Interviewer: The target is a transcriptional repressor from Nitrospira, possibly a single domain of it: MMNAKTAHFSYQVDTEKFVSLHPIHTWHACLIRHRLKPSKQQDEILGAFARQKYVTAPALYGLLFEEGHRISLGTVYRTLNLLCKLGFAKTRNFYSQTLYEHVLSQTRHGNARNPCRQA

The starting binder is an antibody Fv, numbered sequentially along each chain: VH: EVKLVESGGGLVQPGGSLKLSCATSGFNVGSHYMYWVRQNSEKRLEWVAFILAGSSKAFYADIVKGRFTISRDNAKNTLYLQMSRLKSEDTAMYYCTRQNPIGVVGGGSTLVLDDWGQGTLVTVSA VL: DIQMTQTTSSLSASLGDRVTISCRASQDVDKFLNWYQQKPDGTVKLLIFYTSNLHSGVPSRFSGSGSGTDYSLTISNLEQEDIATYFCQQANGFLLTFGGGTKLEIL

Structure prediction before any mutation:
Amino acid sequence: MMNAKTAHFSYQVDTEKFVSLHPIHTWHACLIRHRLKPSKQQDEILGAFARQKYVTAPALYGLLFEEGHRISLGTVYRTLNLLCKLGFAKTRNFYSQTLYEHVLSQTRHGNARNPCRQA
Amino acid sequence: EVKLVESGGGLVQPGGSLKLSCATSGFNVGSHYMYWVRQNSEKRLEWVAFILAGSSKAFYADIVKGRFTISRDNAKNTLYLQMSRLKSEDTAMYYCTRQNPIGVVGGGSTLVLDDWGQGTLVTVSA
Amino acid sequence: DIQMTQTTSSLSASLGDRVTISCRASQDVDKFLNWYQQKPDGTVKLLIFYTSNLHSGVPSRFSGSGSGTDYSLTISNLEQEDIATYFCQQANGFLLTFGGGTKLEIL
């Protein structure tokens, strides 16, 4: 069932308790540092993304749509790529698709990590 | 091999009802986004309903909302479209389609309707 | 809703010709623009996705381009099997809209 063409395959929730990946204020501060404005749509995307171990842009779009958000696929794509550009996410290839993963907010010693890349 | 075969079309009077079926094979209908797309006599294509992957949540074009119901039976691997209170403007060829993600050159992915059935004709005429 | 317009509804050309089919969106679709071929028997197949990516098995004489609101499909070196109707489709989400189609006839 699972293959690269299945919109559902990249979604997995596990029982591991996640430490808060990145507080929303850290994201907003990073945006301001890069002369970008925060948006409600970005915050909604980040919130849904935080609940995923890894996800493709279409799969995240589908999750947001099911929750009642009407954010375009293009906006989801741009936000995920901006998260990558600013250091909050990273990518890897899986069956010719791009998977997005969070850059974690804490080290193994529990220290806060600011992933924001320099402007 | 992916196959989609629609059936259940026919001639009905205005106000009538029909139930379309789409028998699928080569994939699990419950794990994919599925659409009904229709083509009218002027050859315009329009989506009428879709159902989310891994969910029973369904969505409808405004022009059919309240009159059409999309559903699926995962055990039979079959998608359905129940149509009620049919109007002459519902006359069309009805296609069952599967939406899939596909990788884009340079990275990322998009959504496509990469599998289509042959269609089933619905004619609503007095 | 995003409206998709193909102003040319019908096009005639000769074997070996190059043709371009245009598609305009009512708003920026961020290159989430697909092209479908419908053969005379009603069979529909994906040709091009995300503006310019050829679907598996599609001949290289097909190409797509565009950005923003303006997109095109180009078919070079027309062959007899290219007799079909060509539809653009925006896919910037689940609420899909199609162009009205361009019917290609070969003289």
């Amino acid at each position: 069932m699972m293959n690269a063409k299945t919109a559902h395959f990249s979604y997995q929730v596990d029982t591991e308790k996640f430490v808060s990946l990145h507080p929303i204020h850290t994201w907003h501060a990073c945006l301001i540092r890069h002369r970008l404005k925060p948006s409600k749509q970005q915050d909604e995307i980040l919130g849904a993304f935080a609940r995923q171990k890894y996800v493709t842009a279409p799969a995240l779009y589908g999750l947001l749509f099911e929750e009642g958000h009407r954010i375009s696929l293009g906006t989801v794509y741009r936000t995920l790529n901006l998260l990558c550009k600013l250091g909050f996410a990273k990518t890897r290839n899986f069956y010719s698709q791009t998977l997005y993963e969070h850059v974690l907010s804490q080290t193994r010693h529990g220290n806060a990590r600011n992933p924001c890349r320099q402007a | 091999e992916v196959k989609l075969v629609e059936s259940g079309g026919g001639l009905v009077q205005p106000g009538g009802s029909l139930k379309l079926s789409c028998a699928t094979s080569g994939f699990n209908v419950g794990s994919h986004y599925m659409y009904w797309v229709r083509q009218n006599s002027e050859k315009r294509l329009e989506w009428v309903a879709f159902i989310l992957a891994g969910s029973s949540k369904a969505f409808y074009a405004d022009i059919v909302k309240g009159r059409f119901t999309i559903s699926r039976d995962n055990a039979k691997n079959t998608l359905y479209l129940q149509m009620s209170r049919l109007k002459s403007e519902d006359t069309a060829m009805y296609y069952c389609t599967r939406q899939n993600p596909i990788g884009v050159v340079g990275g990322g992915s998009t959504l496509v309707l990469d599998d289509w059935g042959q269609g089933t004709l619905v004619t609503v005429s007095a | 809703d995003i409206q998709m317009t193909q102003t040319t509804s019908s096009l005639s050309a000769s074997l070996g010709d190059r043709v371009t089919i245009s598609c305009r969106a009512s708003q920026d679709v961020d290159k989430f623009l697909n092209w479908y071929q419908q053969k005379p028997d009603g069979t529909v197949k994906l040709l091009i996705f995300y503006t310019s990516n050829l679907h598996s098995g599609v001949p290289s004489r097909f190409s797509g381009s565009g950005s923003g609101t303006d997109y095109s499909l180009t078919i070079s070196n027309l062959e007899q099997e290219d007799i079909a109707t060509y539809f653009c489709q925006q896919a910037n989400g689940f609420l899909l809209t199609f162009g009205g189609g361009t019917k290609l006839e070969i003289l």

Where do they meet?

Designer: Mainly on target helices bearing P58, Y61, F65, E66, L73, G74, Y77 and R78, flanked by strand residues Q97 and T98 and the loop from K5 to A7. Every structure and binding effect here is a computational prediction, not a measurement.

Interviewer: Does the candidate with heavy-chain P101H and G103A gain affinity?

Designer: No, predicted affinity falls. In CDR-H3, P101 rests against the target's K5, T6, A7 and Q97, while G103 grazes S96 and Q97. The candidate has no reliable pose, so its contacts are unknown. Either mutation could disturb the loop's shape.

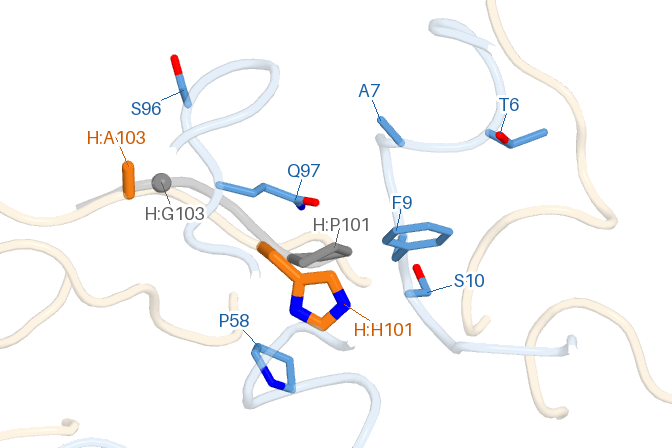
Heavy-chain P101H and G103A near target T6, A7, S96 and Q97, with old side chains gray, new ones orange and target residues blue. These views use one predicted model apiece and draw its polar contacts as dashes; only those that persist from model to model count as bonds in the text.

Interviewer: Do heavy-chain L52M and F59I with light-chain N92Y loosen the hold?

Designer: Yes, the predicted hold is far weaker. L52 lies against target E66, F59 against F65, and N92 hydrogen-bonds to the backbone of L73 and G74. Tyrosine may be too bulky there, but with three mutations and no dependable pose, the cause stays open.

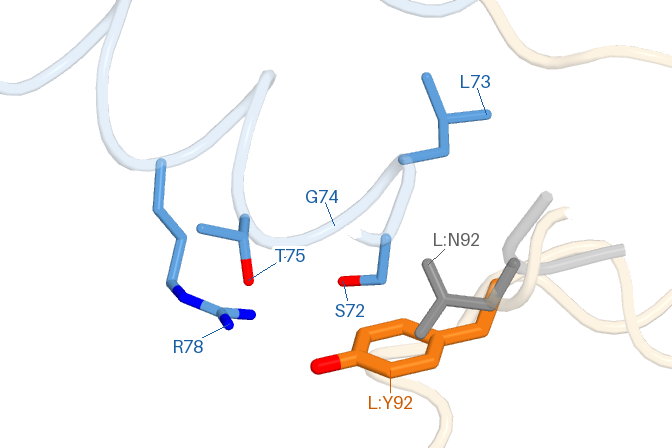
Light-chain N92Y, laid onto the incumbent's pose, near target S72, L73 and G74.

Interviewer: What happens with heavy-chain N100E plus light-chain D30Y and G93H?

Designer: Binding probably deteriorates sharply. N100 contacts target K5, D30 forms a salt bridge with R78, and G93 skims Y61 and L73. Tyrosine cannot supply that bridge's negative charge, though the pose is too uncertain to single it out.

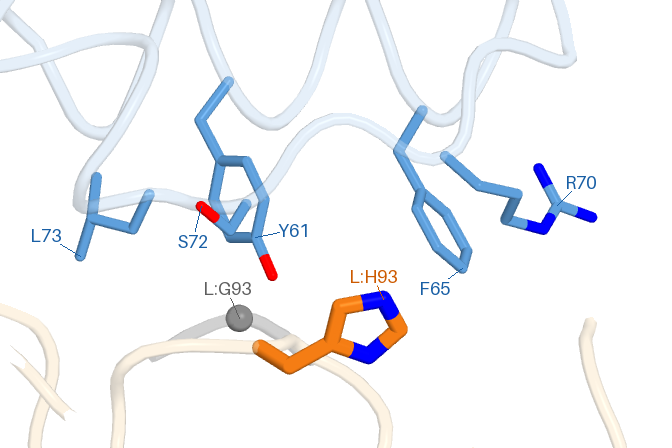
Light-chain G93H near target Y61, R70, S72 and L73.

Interviewer: Does heavy-chain P101A alone hurt or help?

Designer: It hurts predicted binding badly, leaving no trustworthy pose. Since both histidine and alanine appear in poorer candidates, I infer that proline's ring matters, for bracing CDR-H3 or for fitting between the target's K5 to A7 stretch and Q97.

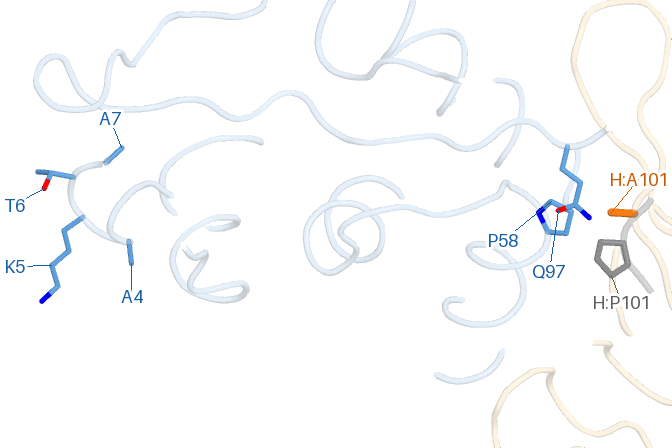
Heavy-chain P101A near target K5, T6, A7 and Q97.

Interviewer: Is heavy-chain G103K a gain-of-affinity mutation?

Designer: No, computed affinity drops steeply, and the pose is unresolved. Glycine's faint contact with target S96 and Q97 hardly explains that. The loop may need its flexibility or small size, which would also fit the candidate carrying G103A.

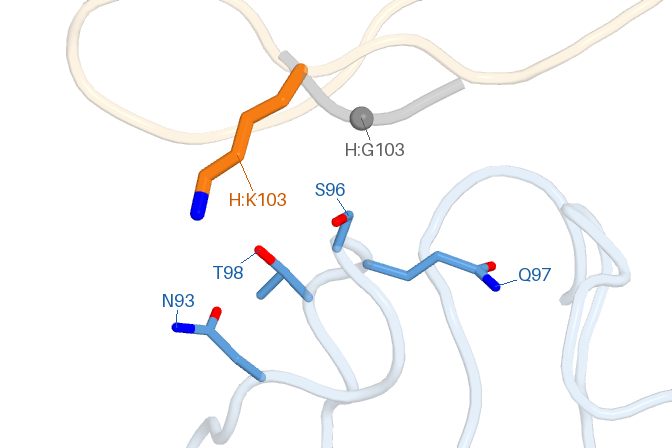
Heavy-chain G103K near target S96, Q97 and T98.

Interviewer: Do heavy-chain S109R and light-chain G93K weaken the hold?

Designer: Yes, greatly, in the prediction. S109 sits against target Q97, and G93 just reaches Y61 and L73. Added positive charge may be unwelcome on a face bearing R70 and R78, but no convincing pose emerges to check this.

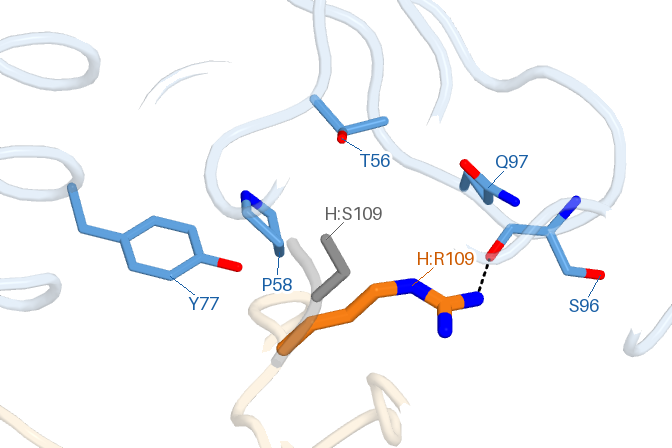
Heavy-chain S109R near target P58, Y77 and Q97.

Interviewer: What happens to binding with light-chain G93M?

Designer: It probably improves greatly, and this becomes the incumbent. Methionine lies against target R70 and S72, while its backbone hydrogen-bonds to Y61. The pose shifts, so heavy-chain L111 and the backbone of light-chain N92 also engage Y61. Heavy-chain Y33 leaves A7, P101 leaves K5, and S55 loses its bond to E66.

A flexible, uncharged side chain seems to suit this spot. Histidine and lysine came with other mutations, so neither is cleanly ruled out.

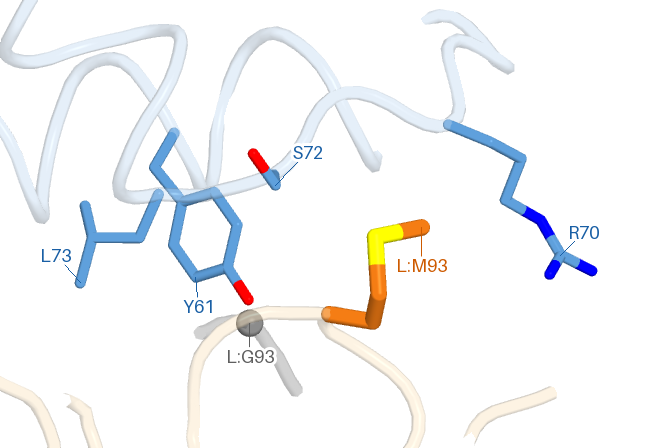
Light-chain G93M near target Y61, R70, S72 and L73.

Interviewer: Say whether heavy-chain N100V with S109E hurts or helps.

Designer: The pair helps predicted binding and joins G93M in the incumbent. N100 has no steady contact in the shifted pose, whereas valine meets target K5. Glutamate keeps serine's backbone hydrogen bond to Y77, trades a bond to Q97 for one to the backbone of T98, and nestles against P58 and Q97. Its longer reach plausibly helps, but the credit cannot be divided.

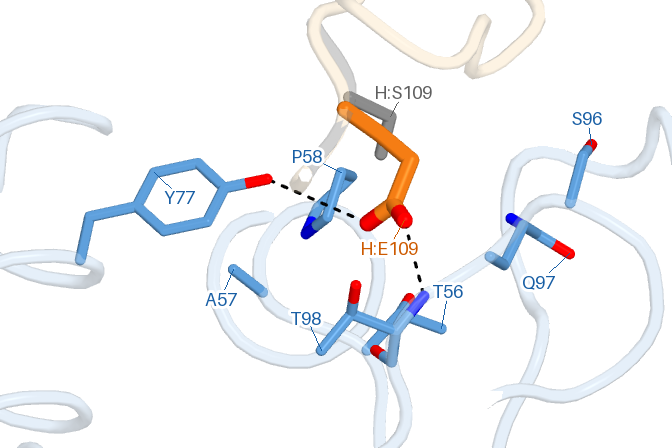
Heavy-chain S109E near target P58, Y77, Q97 and T98.

Interviewer: Do heavy-chain Y33F and F50L with light-chain D30N raise affinity?

Designer: No, modelled affinity is far lower. Without its hydroxyl, position 33 loses a hydrogen bond to target E66 and lies against F9 and Y11. L50 still touches F65. N30 reduces the R78 salt bridge to a hydrogen bond and leaves G74. New heavy-chain contacts with H8, F9 and F65 apparently don't compensate, though no single mutation is isolated.

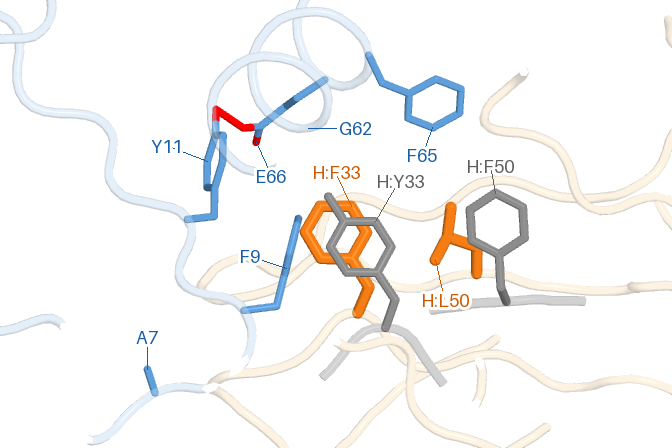
Heavy-chain Y33F and F50L near target F9, Y11, F65 and E66.

Interviewer: Is the hold reduced by heavy-chain L52H and L111W with light-chain N92R?

Designer: Yes, it is predicted to be much weaker, with no credible pose. In the incumbent, L52 touches target E66, L111 fits against P58 and Y61, and N92 bonds to Y61, L73 and G74. Larger side chains could crowd any of these places.

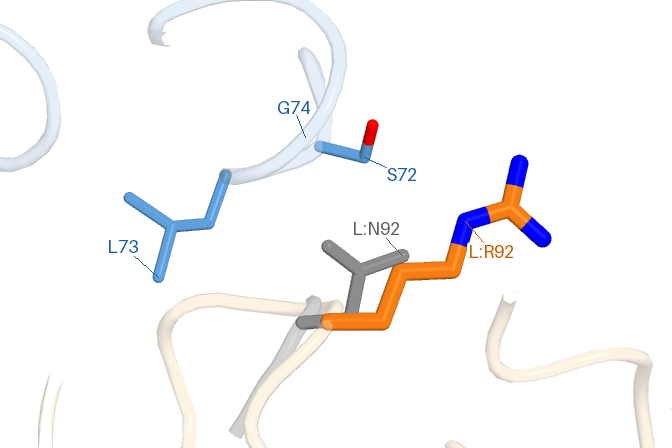
Light-chain N92R near target S72, L73 and G74.

Interviewer: What does heavy-chain L52K do to binding?

Designer: Binding probably stays level, so the incumbent stands. Lysine keeps leucine's contact with target E66 and adds a salt bridge. Perhaps the cost of taking water away from both charges cancels their attraction.

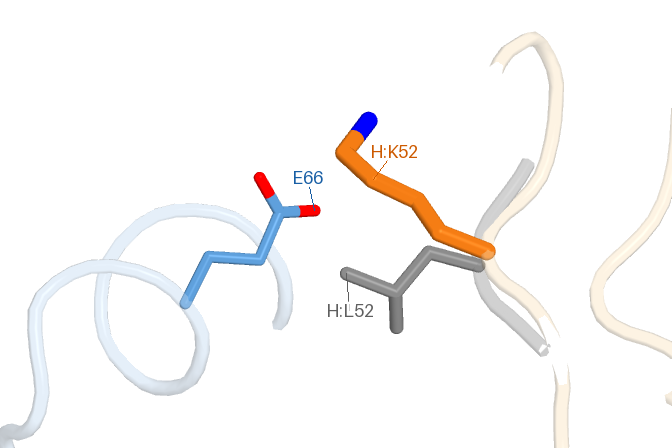
Heavy-chain L52K beside target E66.

Interviewer: Does light-chain F32P help or hurt?

Designer: It hurts severely in the prediction. The phenylalanine covers target L73, G74 and Y77. Proline offers much less surface and may bend CDR-L1, although no firm pose is available to tell these explanations apart.

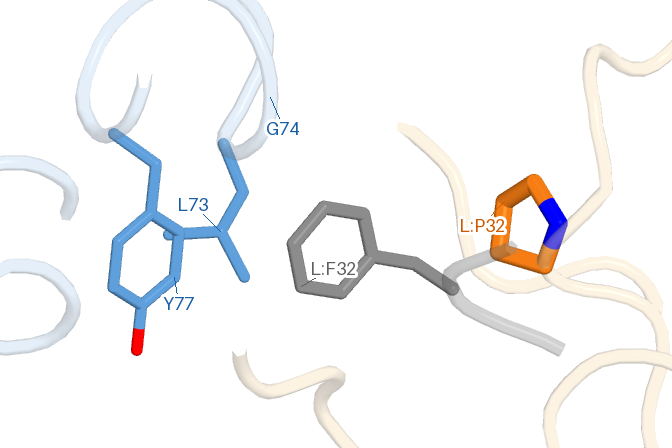
Light-chain F32P near target L73, G74 and Y77.

Interviewer: Is heavy-chain F59Y with light-chain A91Y a gain in affinity?

Designer: No, a large predicted loss. Y59 stays on target F65. A91 brushes Y61 and L73, whereas Y91 bonds to Y61 through its backbone. Heavy-chain Q99 gains a hydrogen bond to Y11, and heavy-chain K57 loses one to the backbone of E66. These contacts don't readily explain so large a drop.

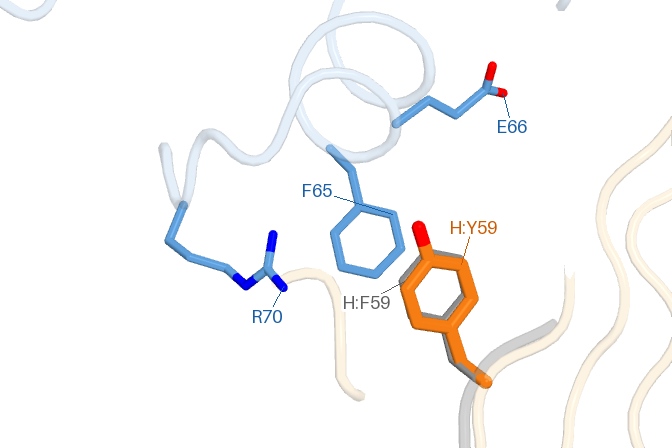
Heavy-chain F59Y near target F65, E66 and R70.

Interviewer: Does heavy-chain F59Y by itself loosen the hold?

Designer: No, the computed hold is about the same, and the incumbent remains. Either ring lies against target F65. That points to light-chain A91Y, alone or in combination, as the previous candidate's problem, possibly through crowding.

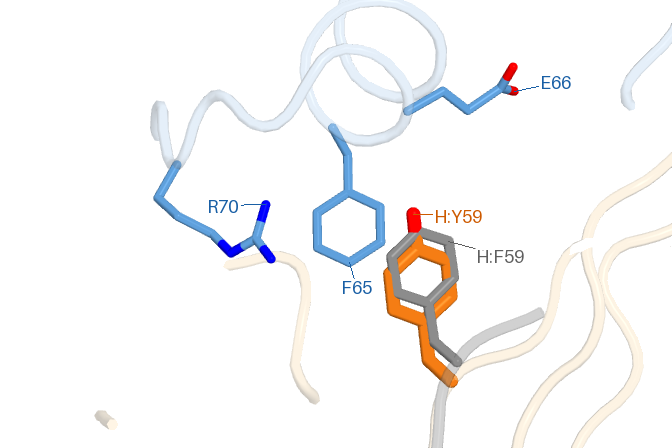
Heavy-chain F59Y, as a single mutation, near target F65, E66 and R70.

Interviewer: What happens with heavy-chain L52A and Q99L plus light-chain L95P?

Designer: Binding probably improves, and all three enter the incumbent. Alanine still touches target E66, and heavy-chain K57 now rests against it too. Neither glutamine nor leucine at 99 has a steady target contact. P95 gives up leucine's contact with F65 and only grazes R70, which light-chain M93 leaves. The contacts don't account for the gain; loop shape might, but no mutation can be credited alone.

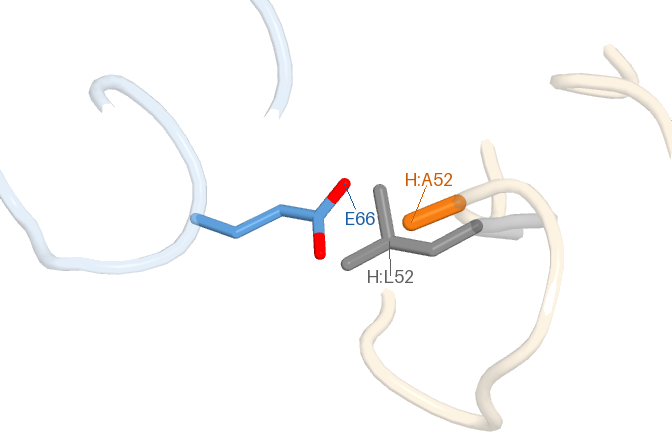
Heavy-chain L52A beside target E66.

Interviewer: Which design is best overall?

Designer: That one, with heavy-chain L52A, Q99L, N100V and S109E and light-chain G93M and L95P. Its interface is confidently modelled, and its predicted binding is far better than the start's: VH: EVKLVESGGGLVQPGGSLKLSCATSGFNVGSHYMYWVRQNSEKRLEWVAFIAAGSSKAFYADIVKGRFTISRDNAKNTLYLQMSRLKSEDTAMYYCTRLVPIGVVGGGETLVLDDWGQGTLVTVSA VL: DIQMTQTTSSLSASLGDRVTISCRASQDVDKFLNWYQQKPDGTVKLLIFYTSNLHSGVPSRFSGSGSGTDYSLTISNLEQEDIATYFCQQANMFPLTFGGGTKLEIL

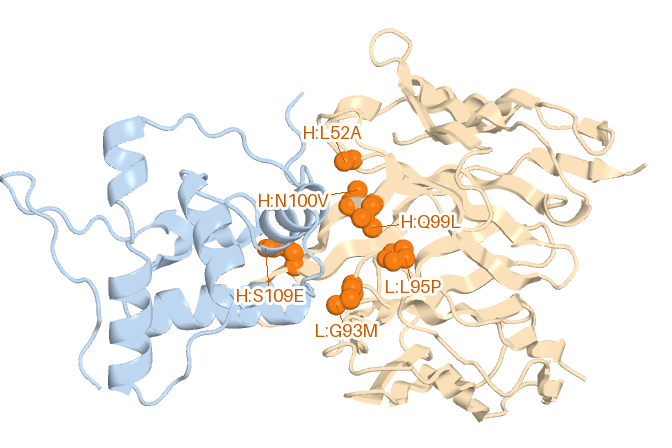
The final complex, target pale blue and binder pale orange, with side chains that differ from the start as orange spheres.

Interviewer: What does this target want from a binder?

Designer: The predictions favor surrounding target Y61, with backbone hydrogen bonds from light-chain N92, M93 and F94 and nonpolar contact from heavy-chain L111. Methionine at light-chain 93 is the clearest single gain. Aromatic rings cover the other hydrophobic patches: light-chain F32 on L73 and Y77, and heavy-chain F50 and F59 with light-chain F94 on F65. Tyrosine serves equally at heavy-chain 59.

Among polar contacts, they favor light-chain D30 opposite R78, heavy-chain Y33 and K57 at E66, and heavy-chain E109 reaching T98, though none is tested alone. Heavy-chain 52 is tolerant, and a salt bridge there brings no evident benefit.

They argue against replacing heavy-chain P101 or G103 or putting proline at light-chain 32. Less certainly, because the evidence comes from combined mutations, avoid bulk at light-chain 91 and 92 or heavy-chain 111, and positive charge at light-chain 93 or heavy-chain 109.